The target was a DUF2922 domain-containing protein from Acetomicrobium, possibly a single domain of it, with this sequence: MLEPKMTRRLRMTFETEDGPWTLSLSDVKEGLLPEDVESVMQTIVDNSIFGIPPTGIVKAELIETDTTQLV

Its binding site was made up of one face of a helix, the neighboring loops and nearby strands, and mixed hydrophobic with polar residues. The starting design was an 84-residue minibinder: SSDVDGPMKGSPTLTLNIFRALVKIAEPKQQKRFGRIIAKALLKDLGLSPKEAAEEAKQLSPETRKIFLEGLKKAAKEVEAENN

A model of the two together, with the target as the first chain:
């Protein structure tokens, strides 16, 4: 019998000249601080390696799903 | 520095900066996946040899470099399989 697993995804939304663009990362660390997420997003903006040059940060959302088996 | 010749999306330093940032927020198994992806980009998209990619990895902290080098090993095997 396996233990239930928490899933944790980070959804980062950037501004681009073509409108908002979202990068989703699975399996992110527990306990992320807003400042660390912002720093990562700013690094992505500053280093524009994904082909679409993001121009700014819009928002970041942490999506956690906890499943607890009661029976 | 200017993008007169085009975007800097091919720079090893910029690519590794992205990897460093992603490692900061990712769990270990995702870090390993990113290490493989980033290493493959250096080999295939930037044309570095595995030795050159390992030299670029010296920019990374020791812990982050370890993750990258494991991914580089896998990426290099894939590239060498393509070259026969």
């Amino acid at each position: 019998m396996l233990e239930p697993k928490m899933t944790r995804r980070l959804r980062m939304t950037f501004e681009t000249e073509d409108g908002p663009w979202t990068l989703s990362l699975s399996d992110v660390k527990e306990g992320l601080l807003p400042e660390d997420v912002e720093s990562v997003m700013q690094t992505i903006v500053d280093n524009s390696i994904f082909g679409i040059p993001p121009t700014g940060i819009v928002k970041a959302e942490l999506i956690e799903t906890d499943t607890t088996q009661l029976v | 520095s200017s993008d007169v010749d085009g975007p800097m999306k091919g720079s090893p330093t910029l690519t590794l900066n992205i990897f460093r940032a992603l490692v900061k927020i990712a769990e270990p198994k995702q870090q390993k996946r990113f290490g493989r992806i980033i290493a493959k980009a250096l080999l295939k998209d930037l044309g570095l040899s595995p030795k050159e990619a390992a030299e670029e990895a010296k920019q990374l902290s020791p812990e982050t470099r370890k993750i990258f080098l494991e991914g580089l090993k896998k990426a290099a095997k894939e590239v060498e399989a393509e070259n026969n």

All structures and effects here were computed, and none was confirmed by experiment.

In the starting complex, the binder's first helix made most of the contacts. Its Leu14 and Asn17 lay against target Asn47, Ile18 met target Ile44, Asn47 and Ile49, Ala21 faced target Val40 and Thr43, and Ile25 covered target Leu25, Leu32 and Val40. Each mutant was compared with its parent, meaning the best design up to that point, and all mutations were in the binder.

Ile18Thr, in the first helix, was predicted to be harmless. Where isoleucine had touched target Ile44, Asn47 and Ile49, the smaller, more polar threonine kept only Ile49. The other contacts apparently added little in this background, and the starting design remained the parent.

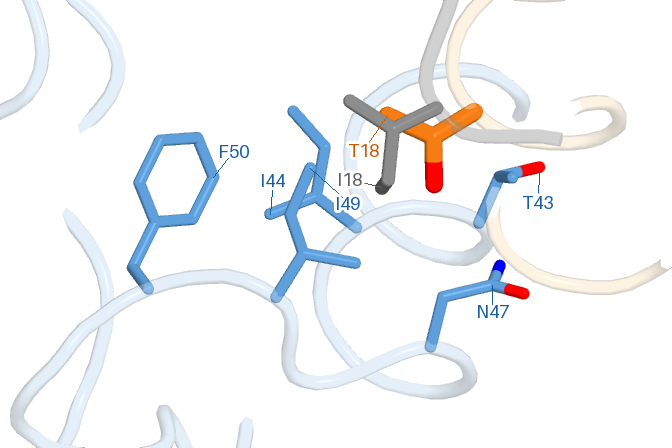
Ile18Thr is shown near target Ile44, Asn47 and Ile49, with the old side chain in gray, the new one in orange and target residues in blue. Each close-up shows one of several predicted models, with close polar atoms joined by dashes; the discussion ignores those that don't recur across predictions.

Lys9Tyr had a neutral predicted effect and was not kept. This residue sat in the loop before the first helix, where lysine just grazed target Ser48. Tyrosine brushed target Phe50 as well, but the two rings did not pack closely, which may be why an aromatic side chain offered no advantage.

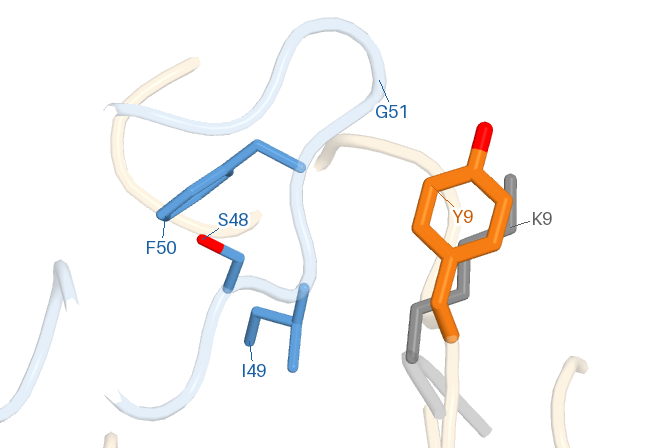
Lys9Tyr is shown beside target Ser48, Ile49, Phe50 and Gly51.

The Leu14Ile mutant was predicted to bind about as well as the parent, which stayed in place. Both side chains rested on target Asn47 from the first helix. Moving the branch point left a hydrocarbon of the same size against the same polar amide.

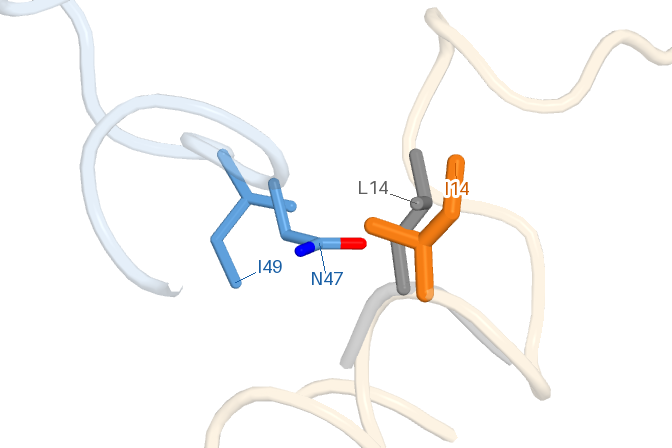
Leu14Ile is shown with target Asn47 and Ile49.

For Ala21Ile, the predicted effect was negative. The alanine methyl had fitted against Val40 and Thr43 on the target helix, whereas the mutant could not be placed reliably on the target, so its contacts were unknown. A reasonable inference is that the two helices approached too closely for a bulky, branched residue. Alanine stayed.

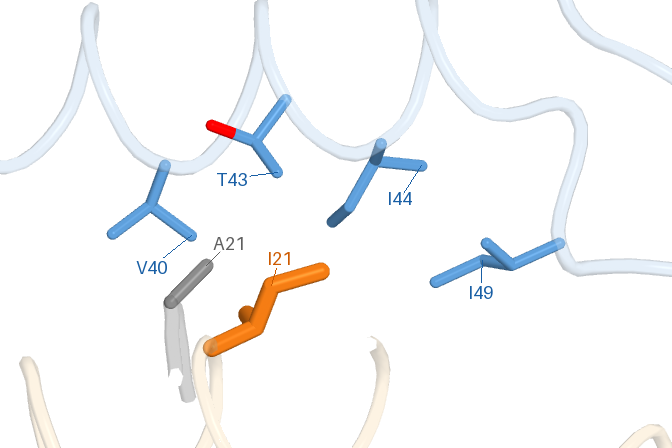
Ala21Ile is shown with target Val40, Thr43, Ile44 and Ile49.

Thr15Leu, also in the first helix, made no real difference to predicted binding and was set aside. Leucine, like threonine, only skimmed target Ile49, so the added hydrophobic surface seemed to go unused. The binder also shifted on the target, and its Phe34 came away from target Leu25, with no apparent net cost.

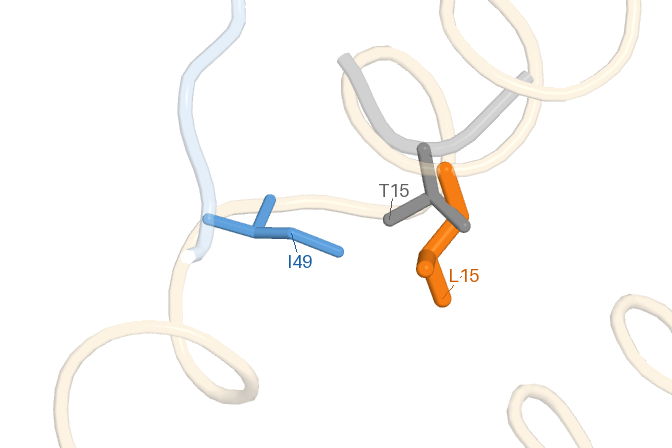
Thr15Leu is shown next to target Ile49.

Leu14Ala was predicted to be helpful, and this mutant became the parent. Alanine still lay against target Asn47, so the contacts alone did not explain the gain. Since leucine and isoleucine had been interchangeable, size may have mattered: a small residue that favors helices could let this turn settle more comfortably beside a polar side chain.

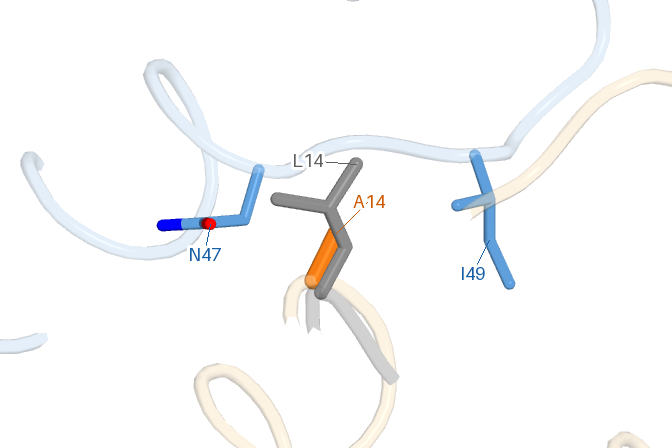
Leu14Ala is shown alongside target Asn47 and Ile49.

On that new parent, Glu27Phe was predicted to be harmful and was dropped. In the loop after the first helix, either residue made a backbone-to-backbone hydrogen bond with target Asp27 and lay along target Asp27, Val28 and Lys29. With the contacts unchanged, chemistry was the likelier cause. Glutamate can complement the positive charge of target Lys29 and is well suited to water, while phenylalanine put a greasy ring among charged groups.

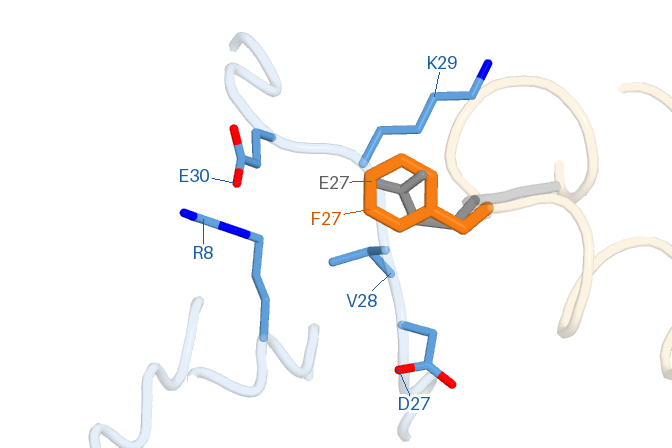
Glu27Phe is shown with target Arg8, Asp27, Val28, Lys29 and Glu30.

Ile18Thr, now made alongside Ala14, had a positive predicted effect and was carried forward. In this parent, isoleucine had packed only against target Asn47, while threonine engaged target Ile49 and Phe50. The binder's N-terminal loop also joined in, with Val4 meeting target Phe50 and Lys9 forming a backbone-to-backbone hydrogen bond with target Ile49. The same mutation had been neutral beside Leu14. Positions 14 and 18 were one helical turn apart, so perhaps both had to be small before the target loop could nestle in.

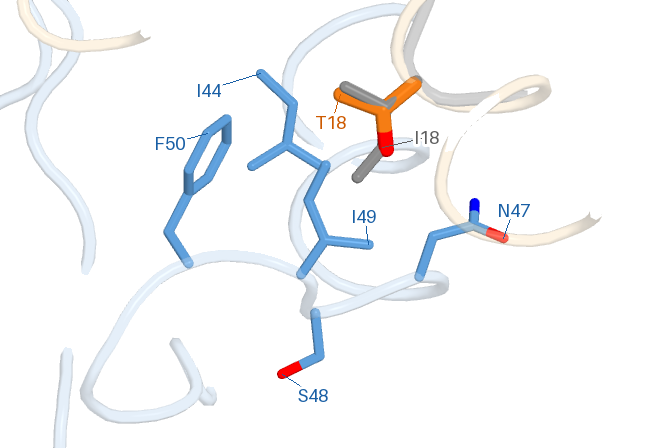
Ile18Thr is shown among target Ile44, Asn47, Ser48, Ile49 and Phe50.

The Asp3His mutant was predicted to bind worse and was discarded. Aspartate, near the binder's N-terminus, had only glanced off target Leu23, and histidine found no consistent partner. The larger changes were elsewhere: binder Val4 and Thr18 both lost target Phe50, and binder Lys9 lost its hydrogen bond to target Ile49. The aspartate may have helped indirectly, through its charge or by positioning the loop.

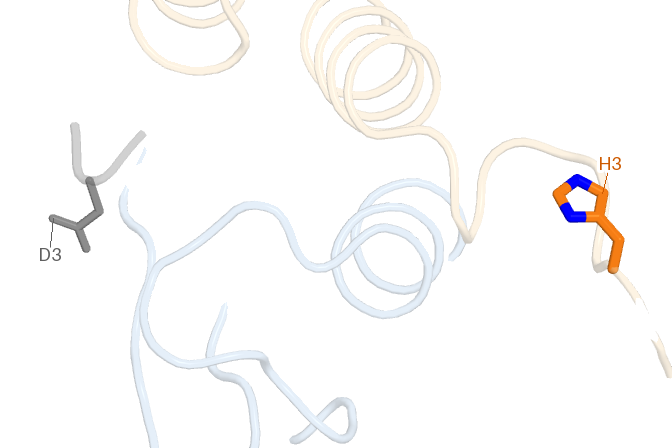
Asp3His is shown with the old binder laid onto the new pose and no target residue near enough to draw.

Ala26Pro had a strongly negative predicted effect, so alanine was retained. It sat in the loop between the first two helices, in light contact with target Asp27, Val28 and Lys29, and proline added a faint touch of target Ser26. Around it, binder Leu22 gained packing against target Val40 and Ile44, and binder Ile25 reached target Leu10. However, binder Thr18 lost target Phe50, binder Glu27 stopped packing against target Asp27, and binder Gln30 lost its hydrogen bond to the backbone of target Ser26. Proline's restricted backbone probably reshaped the turn at a cost that the new hydrophobic contacts could not repay.

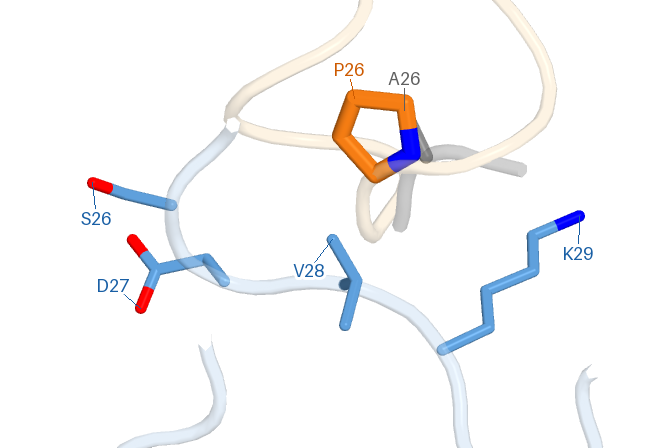
Ala26Pro is shown beside target Ser26, Asp27, Val28 and Lys29.

Thr18Leu was predicted to be very harmful and was rejected. Leucine kept target Ile49 but traded target Phe50 for Ile44, and binder Val4 lost its hold on Phe50 too. Although these neighbors were hydrophobic, leucine's longer, differently branched side chain may have fitted poorly among them.

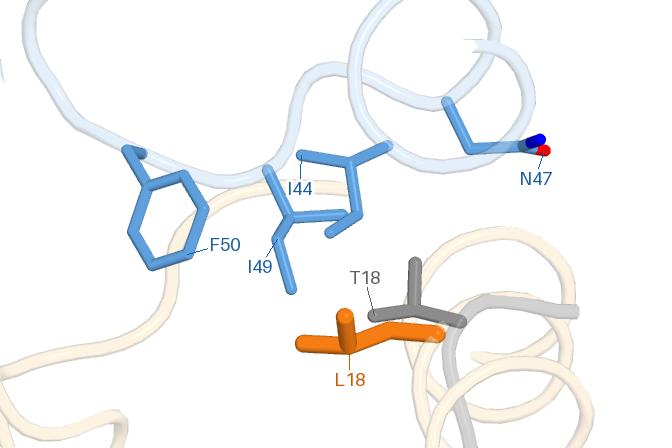
Thr18Leu is shown with target Ile44, Asn47, Ile49 and Phe50.

Ser1Ala left predicted binding essentially unchanged, and the parent stood. Serine had made marginal contact with target Ser24, and alanine had no lasting contact at all. The hydroxyl at the tip of the chain therefore appeared dispensable.

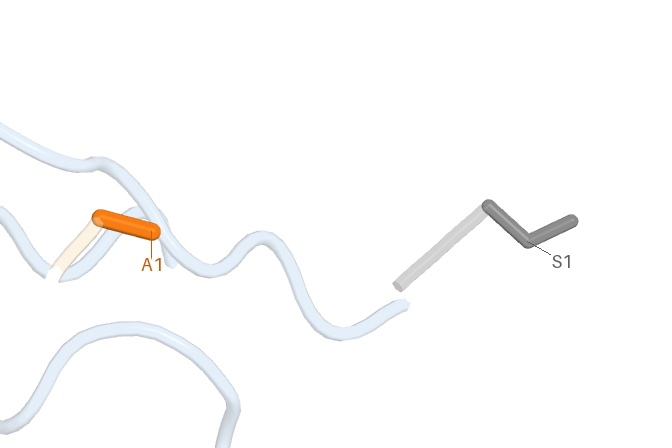
Ser1Ala is shown with the old binder superimposed on the new pose and no target residue within drawing range.

With Asp3Arg, the predicted effect was negative, and aspartate again stayed. Arginine gave up the faint contact with target Leu23 and gained nothing steady in return, a change too small to explain much. Since histidine had also done worse, the position may have preferred a short or negatively charged side chain.

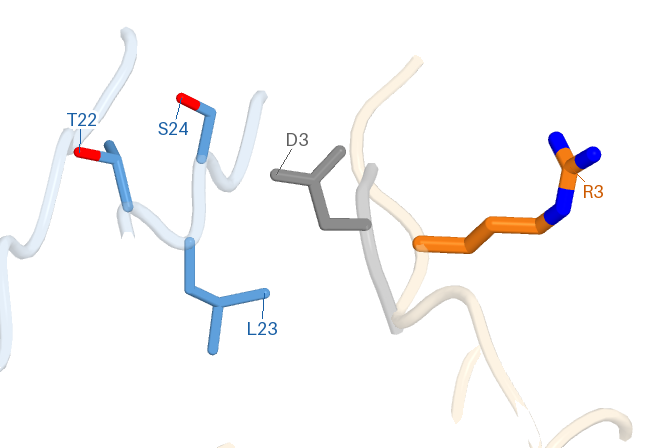
Asp3Arg is shown near target Thr22, Leu23 and Ser24.

The Thr15Ile mutant was predicted to bind better and took over as parent. Threonine had hardly reached target Ile49, whereas isoleucine packed against it. Isoleucine keeps threonine's branching at the beta carbon but is larger and entirely nonpolar, a good match for an aliphatic partner. Leucine had not helped here, which suggested that shape mattered, although it was tried before positions 14 and 18 had changed.

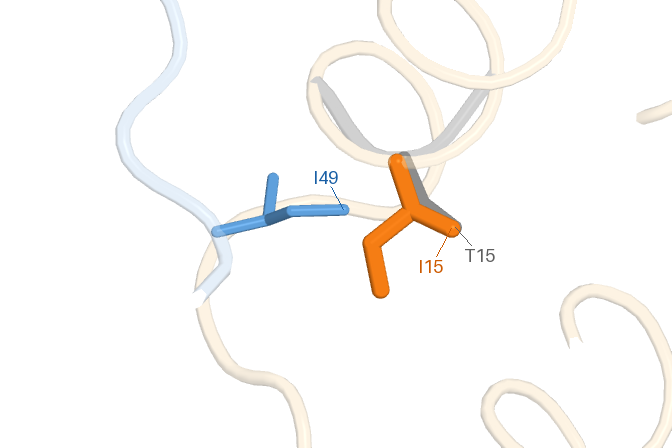
Thr15Ile is shown beside target Ile49.

Ile38Phe, in the second helix, was predicted to be helpful and was added to the parent. Isoleucine had made no stable contact with the target, while the longer phenylalanine just reached target Ile49 and Phe50. Binder Phe34 lost its packing against target Leu25 at the same time. The ring may have filled space at the edge of the hydrophobic patch or adjusted how the binder's helices packed, but such light contacts left the cause uncertain.

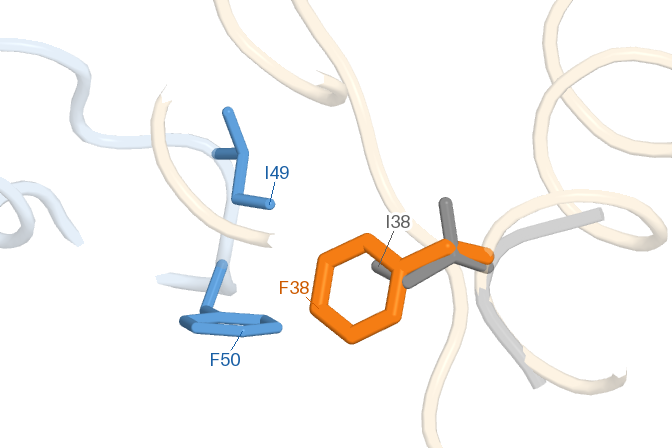
Ile38Phe is shown with target Ile49 and Phe50.

Thr18Leu, repeated with Ile15 and Phe38 present, had a large negative predicted effect and was not kept. This time leucine held on to target Ile49 and Phe50 and added Ile44. Binder Ser2 also gained packing and a hydrogen bond with target Trp21, plus a backbone-to-backbone hydrogen bond with target Thr22. These gains did not account for the result. Leucine had now fared badly with and without the Phe50 contact, so its bulk or shape was a more plausible common cause than any one lost partner.

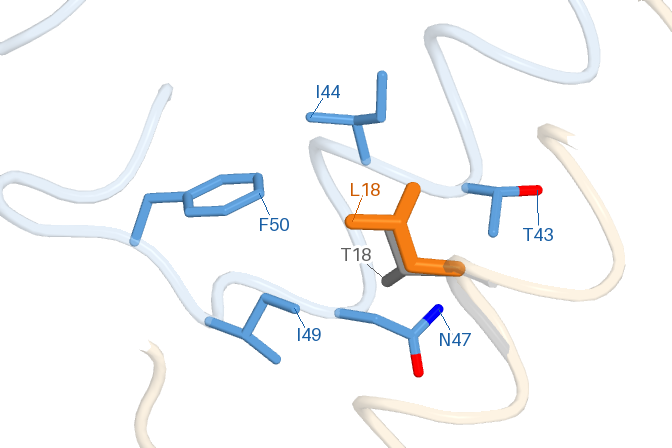
Thr18Leu is shown among target Thr43, Ile44, Asn47, Ile49 and Phe50.

The best design overall was Leu14Ala + Thr15Ile + Thr18Thr's neighbor-dependent precursor change, Ile18Thr, + Ile38Phe; in short, Leu14Ala + Thr15Ile + Ile18Thr + Ile38Phe. It was predicted to bind far better than the start, with a confidently modelled interface, and had this sequence: SSDVDGPMKGSPTAILNTFRALVKIAEPKQQKRFGRIFAKALLKDLGLSPKEAAEEAKQLSPETRKIFLEGLKKAAKEVEAENN

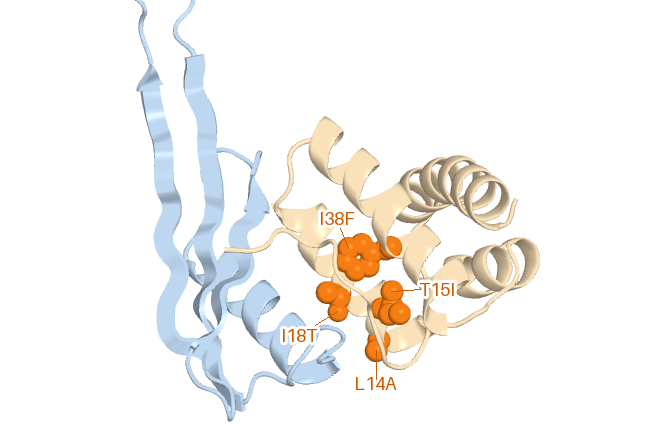
The whole final complex is shown with the target in pale blue, the binder in pale orange and side chains that differ from the start as orange spheres.

Taken together, the predictions favored a binder that gathered around target Ile49 and Phe50. Binder Val4, Met8, Ile15 and Thr18 supplied the packing, Phe38 sat at its edge, and the backbone of Lys9 hydrogen-bonded to that of target Ile49. Along the first helix, the preference was for alanine at 14, a beta-branched hydrophobic residue at 15, compact threonine at 18 once 14 was small, and alanine at 21 opposite target Val40 and Thr43. Binder Asn17, which was never varied, provided a hydrogen bond to target Asn47.

At the other end of the site, the favored design placed hydrophobic Ile25 against target Leu32 and Val40. Binder Lys24, Ile25, Glu27 and Gln30 made hydrogen bonds involving the backbone with the target stretch from Ser26 to Lys29, and glutamate was preferred to an aromatic ring at binder position 27. The binder changes to avoid, by these predictions, were leucine at 18, isoleucine's bulk at 21, proline at 26, and histidine or arginine in place of Asp3. A close fit and suitable chemistry appeared to count for more than additional contacts.